# Recognition of a HicB antitoxin by a nanobody

A tyrosine on a helix of the target lay at the heart of the site, with a leucine and a methionine on the following turns, aspartates alongside and an exposed strand edge nearby. The target was a type II toxin-antitoxin system HicB family antitoxin from Rhodospirillales.

Target sequence: MMEYKGYKAQIDFDNDAGVFVGEVINTHDGITFTGRSVDELRESFRRAVDDYLDLSCDMGGDGEQPFSGRLSIRINPILHRAIADCAAREGKSLSAWIADCLGRAAGVAKVKAS

Starting nanobody: QVQLQESGGGLVQPGGSLRLSCAASGFTDDDIRSSWVRQAPGEGREWVSFIAGDVAAIYYADSVKGRFTIARDNVKNTLYLLMDSLKSDDTAVYYCAKTYRLSEGEREIYWGQGTQVTVSS

A model of the two together, with the target as the first chain:
């Protein structure tokens, strides 16, 4: 299964057309792509996702997001206490503190107002 | 000069079919995306379908998936939308749009004038 920017695609081979066919499975919208090789298929996948996101921006519509923003994780109890203490020291909820840390780690920085 | 002209709209009963066409002229470079967008009375524009990269990528909005088919004839430079199993909710003006890449990653979108599709019993 291919993944890109959180979108997942299931791959099949169209015997009559002689090409690989991909379909995004974690959106309600229909997104498909094709390629004659694994490399072409990967590039077509990336383009399909990027064009989908671009179109949503260009036309004022909202692209369907495969991620709800809800996350459940299991962590070591010592770490749990440590991050709870950090959040409290900063005056933040645990969820807000974790989201800030994950944003920095993933390279998602807020635009700073001057 | 880029021009897009839609045709094929009309009045149809629920469950009926229509084929929309969008003739393009004045294009000298490959477009990066060809799209169908619709607007119902009193509503915002709704994205319906697009085709990119010589059919390497195809998109359908959930509301039309399985009922509508987008196609492109590169010889005739014509974009199609085949609409089956039409519902009253599909009543709208349908626009085609073509997106072009300019230099430095800038993009420009060209729109047609629209064709009316009315689905009523």
């Amino acid at each position: 299964m291919m993944e890109y920017k959180g979108y997942k695609a299931q791959i099949d081979f169209d015997n009559d057309a002689g090409v690989f066919v991909g379909e995004v499975i974690n959106t309600h919208d229909g997104i498909t792509f094709t390629g004659r090789s694994v490399d072409e298929l990967r590039e077509s996948f990336r383009r399909a996702v990027d064009d989908y996101l671009d179109l949503s921006c260009d036309m004022g519509g909202d692209g369907e997001q495969p991620f709800s923003g809800r996350l459940s994780i299991r962590i070591n109890p010592i770490l749990h206490r440590a991050i709870a203490d950090c959040a409290a020291r900063e005056g933040k909820s645990l969820s807000a503190w974790i989201a800030d840390c994950l944003g920095r780690a993933a390279g998602v920085a807020k635009v700073k107002a001057s | 000069q880029v021009q897009l002209q839609e045709s094929g709209g009309g009045l149809v009963q629920p469950g009926g079919s229509l084929r929309l066409s969008c003739a393009a002229s004045g294009f000298t470079d490959d477009d990066i995306r060809s799209s169908w967008v619709r607007q119902a009375p009193g509503e915002g524009r709704e994205w319906v379908s697009f085709i990119a990269g010589d059919v390497a990528a195809i998109y359908y909005a959930d509301s039309v998936k399985g009922r509508f088919t987008i196609a492109r004839d590169n010889v005739k430079n014509t974009l199609y939308l085949l609409m089956d199993s039409l519902k009253s909710d599909d009543t709208a003006v349908y626009y085609c749009a073509k997106t072009y890449r300019l230099s430095e990653g800038e993009r420009e979108i060209y729109w047609g004038q629209g064709t009316q599709v009315t689905v009523s019993s």

All structures and binding changes described here were computational predictions rather than observations. Residues were numbered sequentially along each chain, not by an antibody scheme.

In the starting model, nanobody A56, I58 and Y60 paired backbone to backbone with target T34, T32 and G30, while W47, F50 and Y59 of the nanobody covered the helix. Each mutant was made from, and compared with, the best sequence so far, called the working design. All substitutions were in the nanobody.

## F50->R and Y59->Q

In CDR2, F50 rested against target D51, Y52 and L55, while Y59 hydrogen-bonded to target D29 and touched I31 and Y52. With arginine and glutamine in their places, computed binding went down. No reliable pose emerged, but losing two rings from a largely nonpolar patch was a plausible cause.

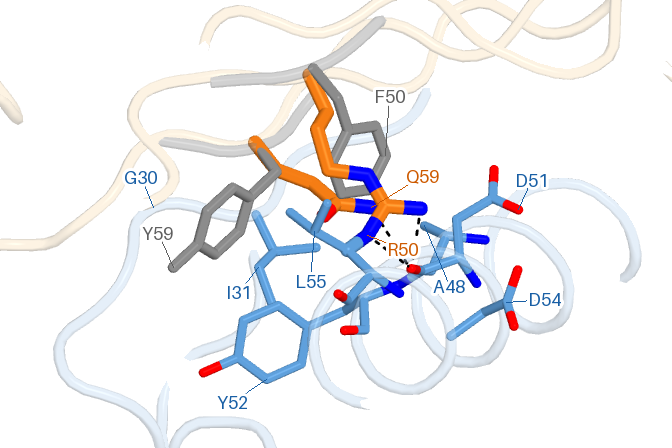
Y59->Q and F50->R near target I31, D51, Y52 and L55, with old side chains gray, new ones orange and target residues blue. Here and below, any dashes link polar atoms that lie close in one sampled model; the text goes by what most predictions agree on, which may be fewer bonds.

## V55->Q and A56->W

V55 grazed target T34, and A56 bonded to its backbone. Glutamine and tryptophan here were predicted to be neutral. W56 kept the backbone bond and reached target S44, R47 and A48, while Q55 stayed peripheral. Target D51 gained a salt bridge to nanobody R33 but lost contact with F50. The added contact surface brought no evident benefit.

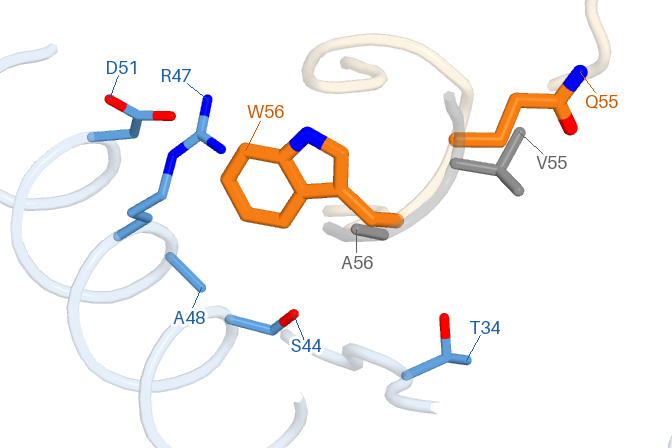
A56->W and V55->Q beside target T34, S44, R47 and A48.

## Y59->K and I109->R

Lysine replaced the tyrosine lying against target D29, I31 and Y52, and arginine replaced I109 of CDR3, which touched target D58. A large predicted loss followed, and the pose was uncertain. Nearby aspartates were apparently not enough to make this pair of positive charges useful.

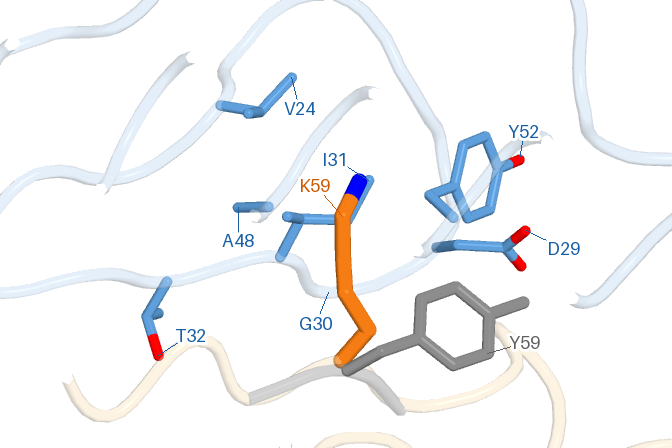
Y59->K laid onto the earlier pose, near target D29, I31 and Y52.

## A56->W and A57->M

Two alanines were enlarged: A56, paired with target T34, and A57, in contact with target A48. The combination was predicted to be deleterious and could not be placed reliably. Since W56 had been tolerated in another mutant, crowding by methionine, alone or with the tryptophan, seemed likely.

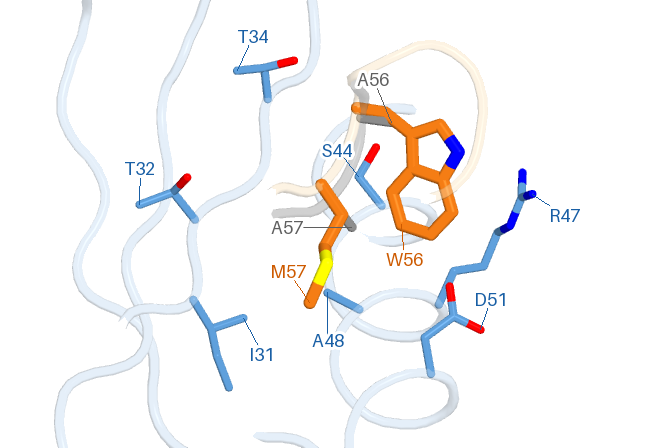
A56->W and A57->M with target T34, R47 and A48.

## Y59->D and R107->Y

Y59, beside target D29, I31 and Y52, became aspartate, and R107, salt-bridged to target D54 and D58, became tyrosine. Computed binding fell sharply, leaving no dependable structure. Adding an acid while removing a base probably suited this acidic surface poorly.

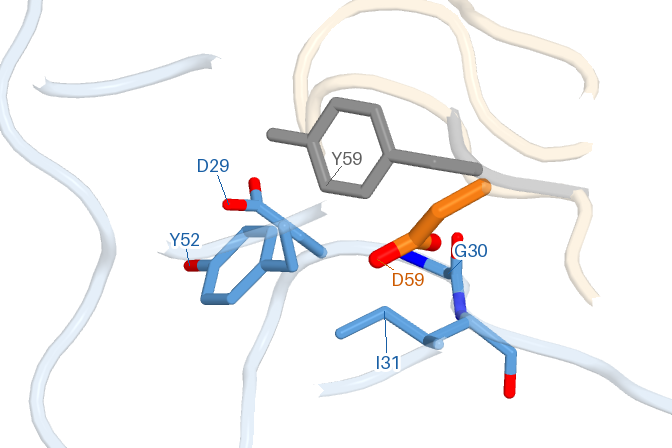
Y59->D superimposed on the earlier pose, with target D29, I31 and Y52.

## R33->A, F50->M, G53->M and I109->N

R33 of CDR1 touched target L55 and formed a salt bridge with D58. F50 covered target D51, Y52 and L55, G53 brushed target R47, and I109 met target D58. Replacing all four gave a predicted loss. The pose was unresolved, and no single substitution could be blamed.

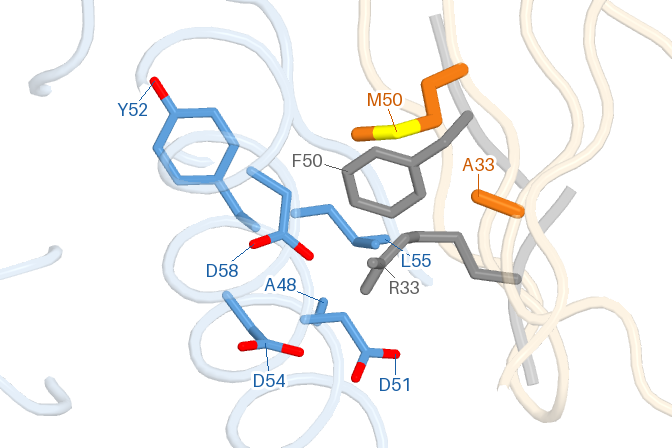
F50->M and R33->A facing target D51, Y52, L55 and D58.

## R101->I

R101 in CDR3 had no persistent contact with the target. Isoleucine left computed binding about the same and was not retained. It made no steady contact either, consistent with a position outside the interface, although nanobody R107 lost its salt bridge to target D58.

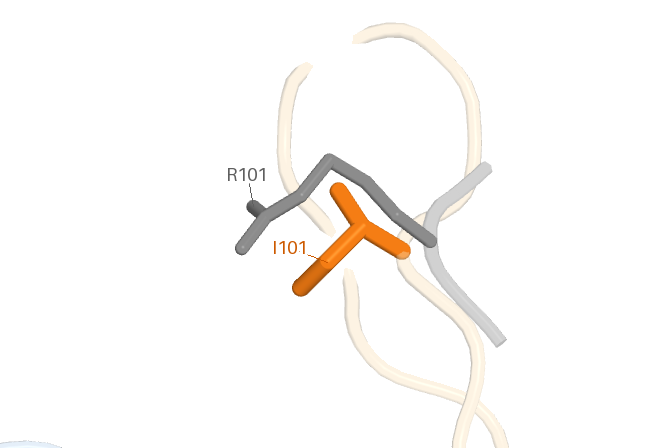
R101->I, with the old nanobody laid onto the new pose and no target residue close enough to draw.

## A56->T

A56, which held target T34 through its backbone, became threonine. Computed binding rose sharply, and this mutant became the working design.

T56 made the same backbone bond, and the new contacts appeared elsewhere. Nanobody R33 formed a salt bridge with target D51, R45 met target M59, and W47 hydrogen-bonded to the backbone of target L55. Threonine, unlike alanine or tryptophan, branches at its beta carbon, which favors an extended backbone. It may therefore have steadied the strand pairing and helped seat the rest of the interface.

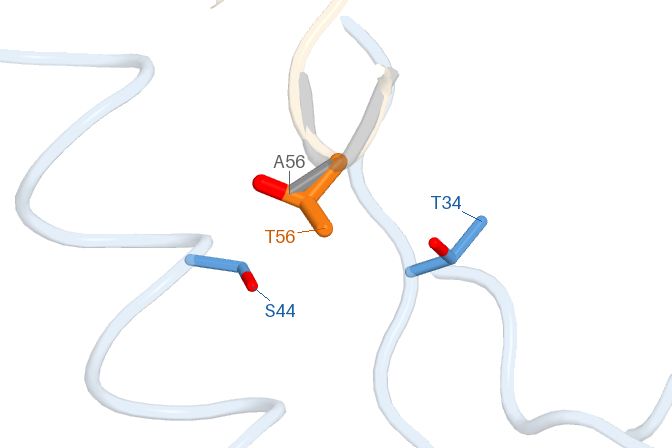
A56->T beside target T34 and S44, with the old nanobody laid onto the new pose.

## D31->S, A52->V, V55->I and Y59->R

Three of these nanobody residues made only glancing contacts: D31 with target R47, A52 with target R47 and D51, and V55 with target T34. Y59 now lay against target D29, Y52 and L55. The mutant was predicted to be strongly deleterious and had no credible pose. Suspicion fell on position 59, the most engaged of the four, though its effect was not isolated.

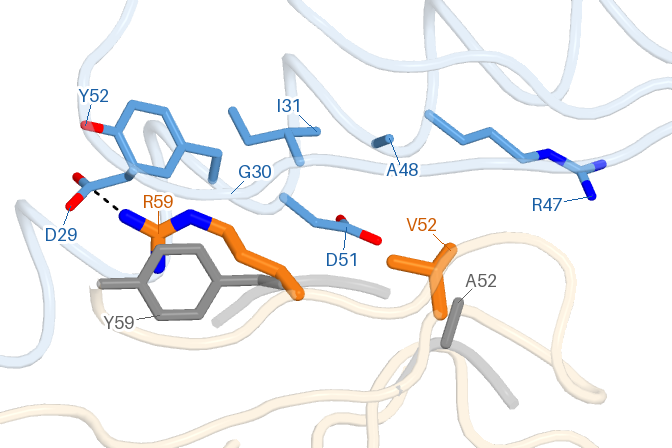
Y59->R and A52->V among target D29, R47, D51 and Y52.

## F50->H and R101->I

Histidine replaced the phenylalanine on target D51, Y52 and L55, and isoleucine replaced the noncontacting R101. The result was a predicted gain, and both were carried forward.

H50 still touched target D51 and L55 but no longer Y52, and nanobody I109 lost target D58. I101 remained out of contact. Its earlier neutrality pointed toward histidine, whose smaller, polar ring may have better suited target D51, but the contacts alone did not explain the gain.

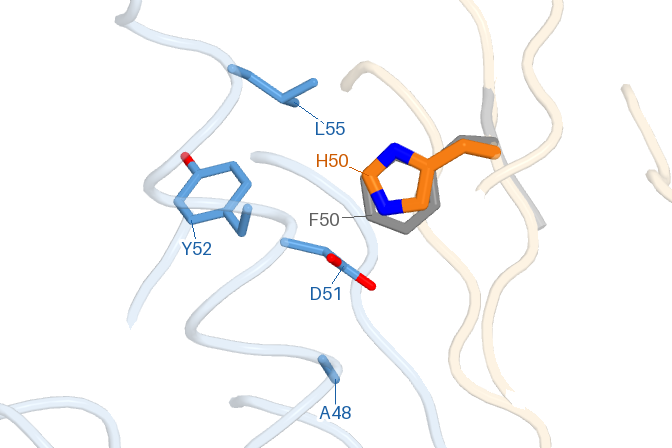
F50->H with target A48, D51, Y52 and L55.

## Y59->F and R107->G

Y59, against target D29, Y52 and L55, lost its hydroxyl. R107, which hydrogen-bonded to the backbones of target D54 and D58 and formed a salt bridge with D54, lost its whole side chain. Computed binding went down. In a shifted pose, F59 kept the same neighbors while G107 made no lasting contact, suggesting that the missing arginine was the main cost.

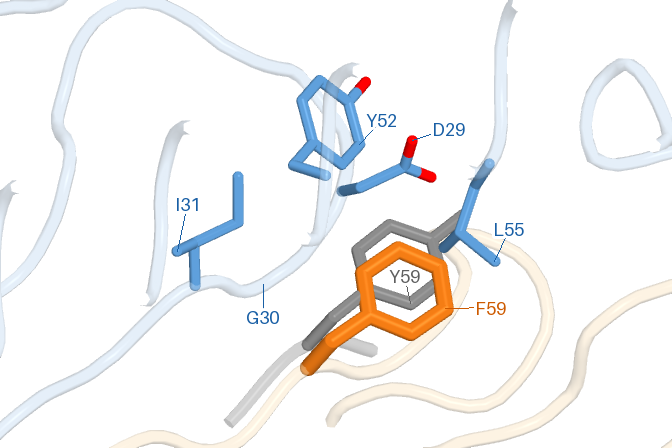
Y59->F against target D29, Y52 and L55.

## R33->Y, H50->F, I58->N and R107->G

R33 formed salt bridges with target D51 and D54, and H50 touched target D51 and L55. I58 paired with target T32, and R107 held target D54 and D58. The four substitutions brought a large predicted loss, with no trustworthy pose. Removing both arginines while altering a paired strand may have disturbed too many supports at once.

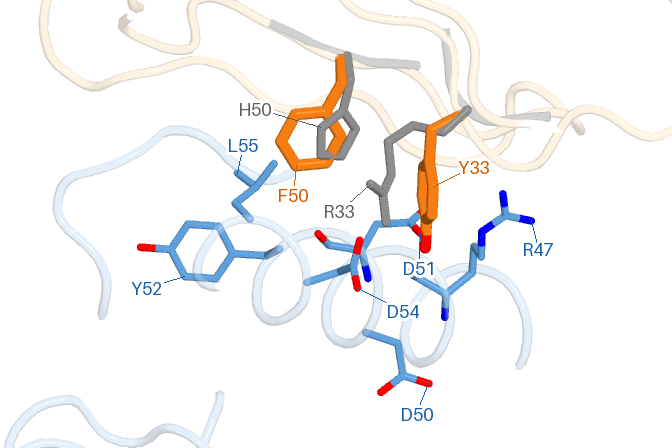
R33->Y and H50->F laid onto the earlier pose, near target D51, D54 and L55.

## H50->W, V55->T, A57->S and R107->M

Along the target's helix, H50 met D51 and L55, A57 met A48, and R107 held D54 and D58; V55 skimmed target T34. Computed binding dropped steeply when they were replaced.

The pose shifted, with W50 adding target Y52 to its contacts and S57 adding target F33. However, M107 scarcely reached target D58, and nanobody R33 lost its salt bridge to target D54. Extra packing apparently did not offset the lost charge pairs.

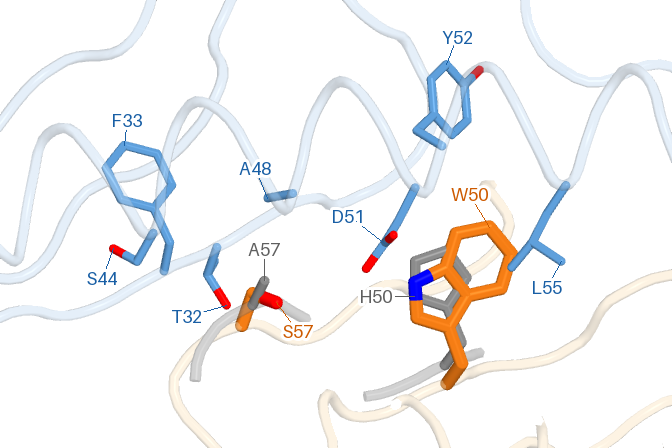
A57->S and H50->W with target F33, A48, Y52 and L55.

## A57->S and Y59->R

Serine replaced the alanine on target A48, and arginine replaced the ring on target D29, Y52 and L55. The predicted loss was large, and the arrangement uncertain. Both substitutions put more polar groups at packing positions, which may have been costly.

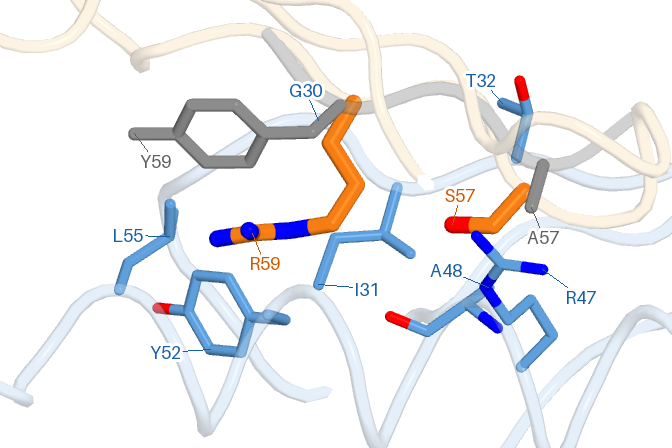
Y59->R and A57->S overlaid on the earlier pose, with target A48, Y52 and L55.

## D31->E, R33->I, A52->T and R107->K

Nanobody D31 and A52 lightly touched target R47, with A52 also near D51. R33 bridged to target D51 and D54, and R107 engaged target D54 and D58. This mutant was predicted to be strongly deleterious.

The nanobody moved, leaving I33 against target D51, T52 against target R47 and E31 without a steady partner. K107 only brushed target D54. Lysine kept the charge without reproducing arginine's hydrogen bonds, which probably compounded the loss of the R33 salt bridges.

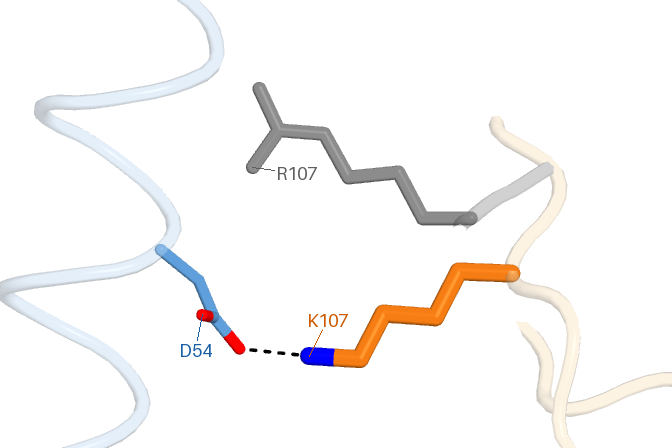
R107->K near target D54, with the old nanobody laid onto the new pose.

## Y59->R

The tyrosine on target D29, Y52 and L55 became arginine, with no accompanying substitution. Computed binding went down sharply, and no reliable pose remained. This change alone could thus have accounted for the earlier losses involving R59. The site seemed to need an uncharged ring more than a counter-charge for target D29.

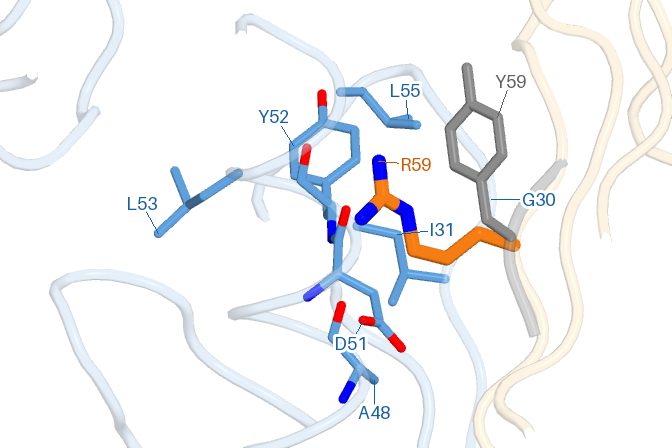
Y59->R placed on the earlier pose, among target I31, A48, Y52 and L55.

## R33->Y, Y59->F, S103->R and R107->G

R33 bridged to target D51 and D54, Y59 lay on target D29, Y52 and L55, and R107 held target D54 and D58. S103 had no steady partner. With all four replaced, computed binding went up, and the mutant became the working design.

In a shifted pose, Y33 hydrogen-bonded to target D51 and leaned on L55, while F59 settled among target I31, A48, D51, Y52 and L55. Neither R103 nor G107 made persistent contact. Nanobody W47 exchanged target L55 for D29 and Y52, H50 exchanged target D51 for M59, and A57 left target A48.

Y59->F with R107->G had been deleterious on the same background, so Y33, R103 or both reversed the outcome. Y33, which touched the target, was the likelier contributor, perhaps by supporting a pose that buried F59 more fully.

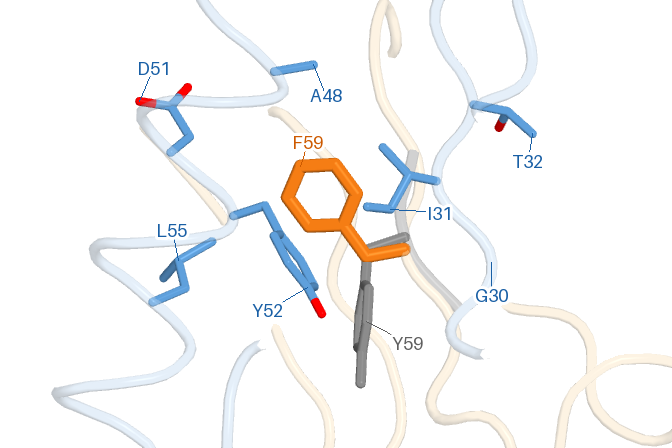
Y59->F among target I31, A48, D51, Y52 and L55.

## The final design

The last mutant was the best overall, with a large predicted gain over the start. It carried R33->Y, F50->H, A56->T, Y59->F, R101->I, S103->R and R107->G.

Final sequence: QVQLQESGGGLVQPGGSLRLSCAASGFTDDDIYSSWVRQAPGEGREWVSHIAGDVTAIFYADSVKGRFTIARDNVKNTLYLLMDSLKSDDTAVYYCAKTYILREGEGEIYWGQGTQVTVSS

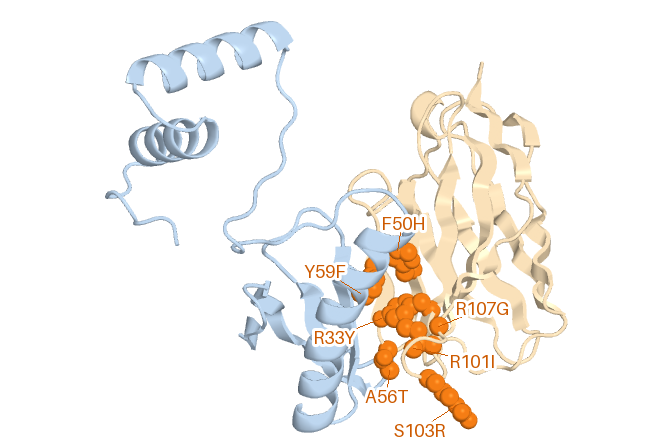
The final complex, with the target pale blue, the nanobody pale orange and side chains that differ from the start as orange spheres.

## What the predictions favored

The predictions favored a binder that paired with the target's strand and covered the adjacent helix. Nanobody positions 56, 58 and 60 supplied backbone bonds to target T34, T32 and G30, with threonine preferred at 56. Position 59 called for an aromatic ring against target Y52 and L55, and the best designs had histidine at 50 and alanine at 57. The framework also took part, with W47 on target D29 and Y52, and V37 and W111 on target M59.

The helix's aspartates were met either by nanobody R33 and R107 or, in the final combination, by Y33 bonded to target D51. Outside that combination, every mutant replacing either arginine lost computed binding. The predictions gave no reward for bulk alone, and they disfavored every mutant with a charged residue or glutamine at nanobody position 59.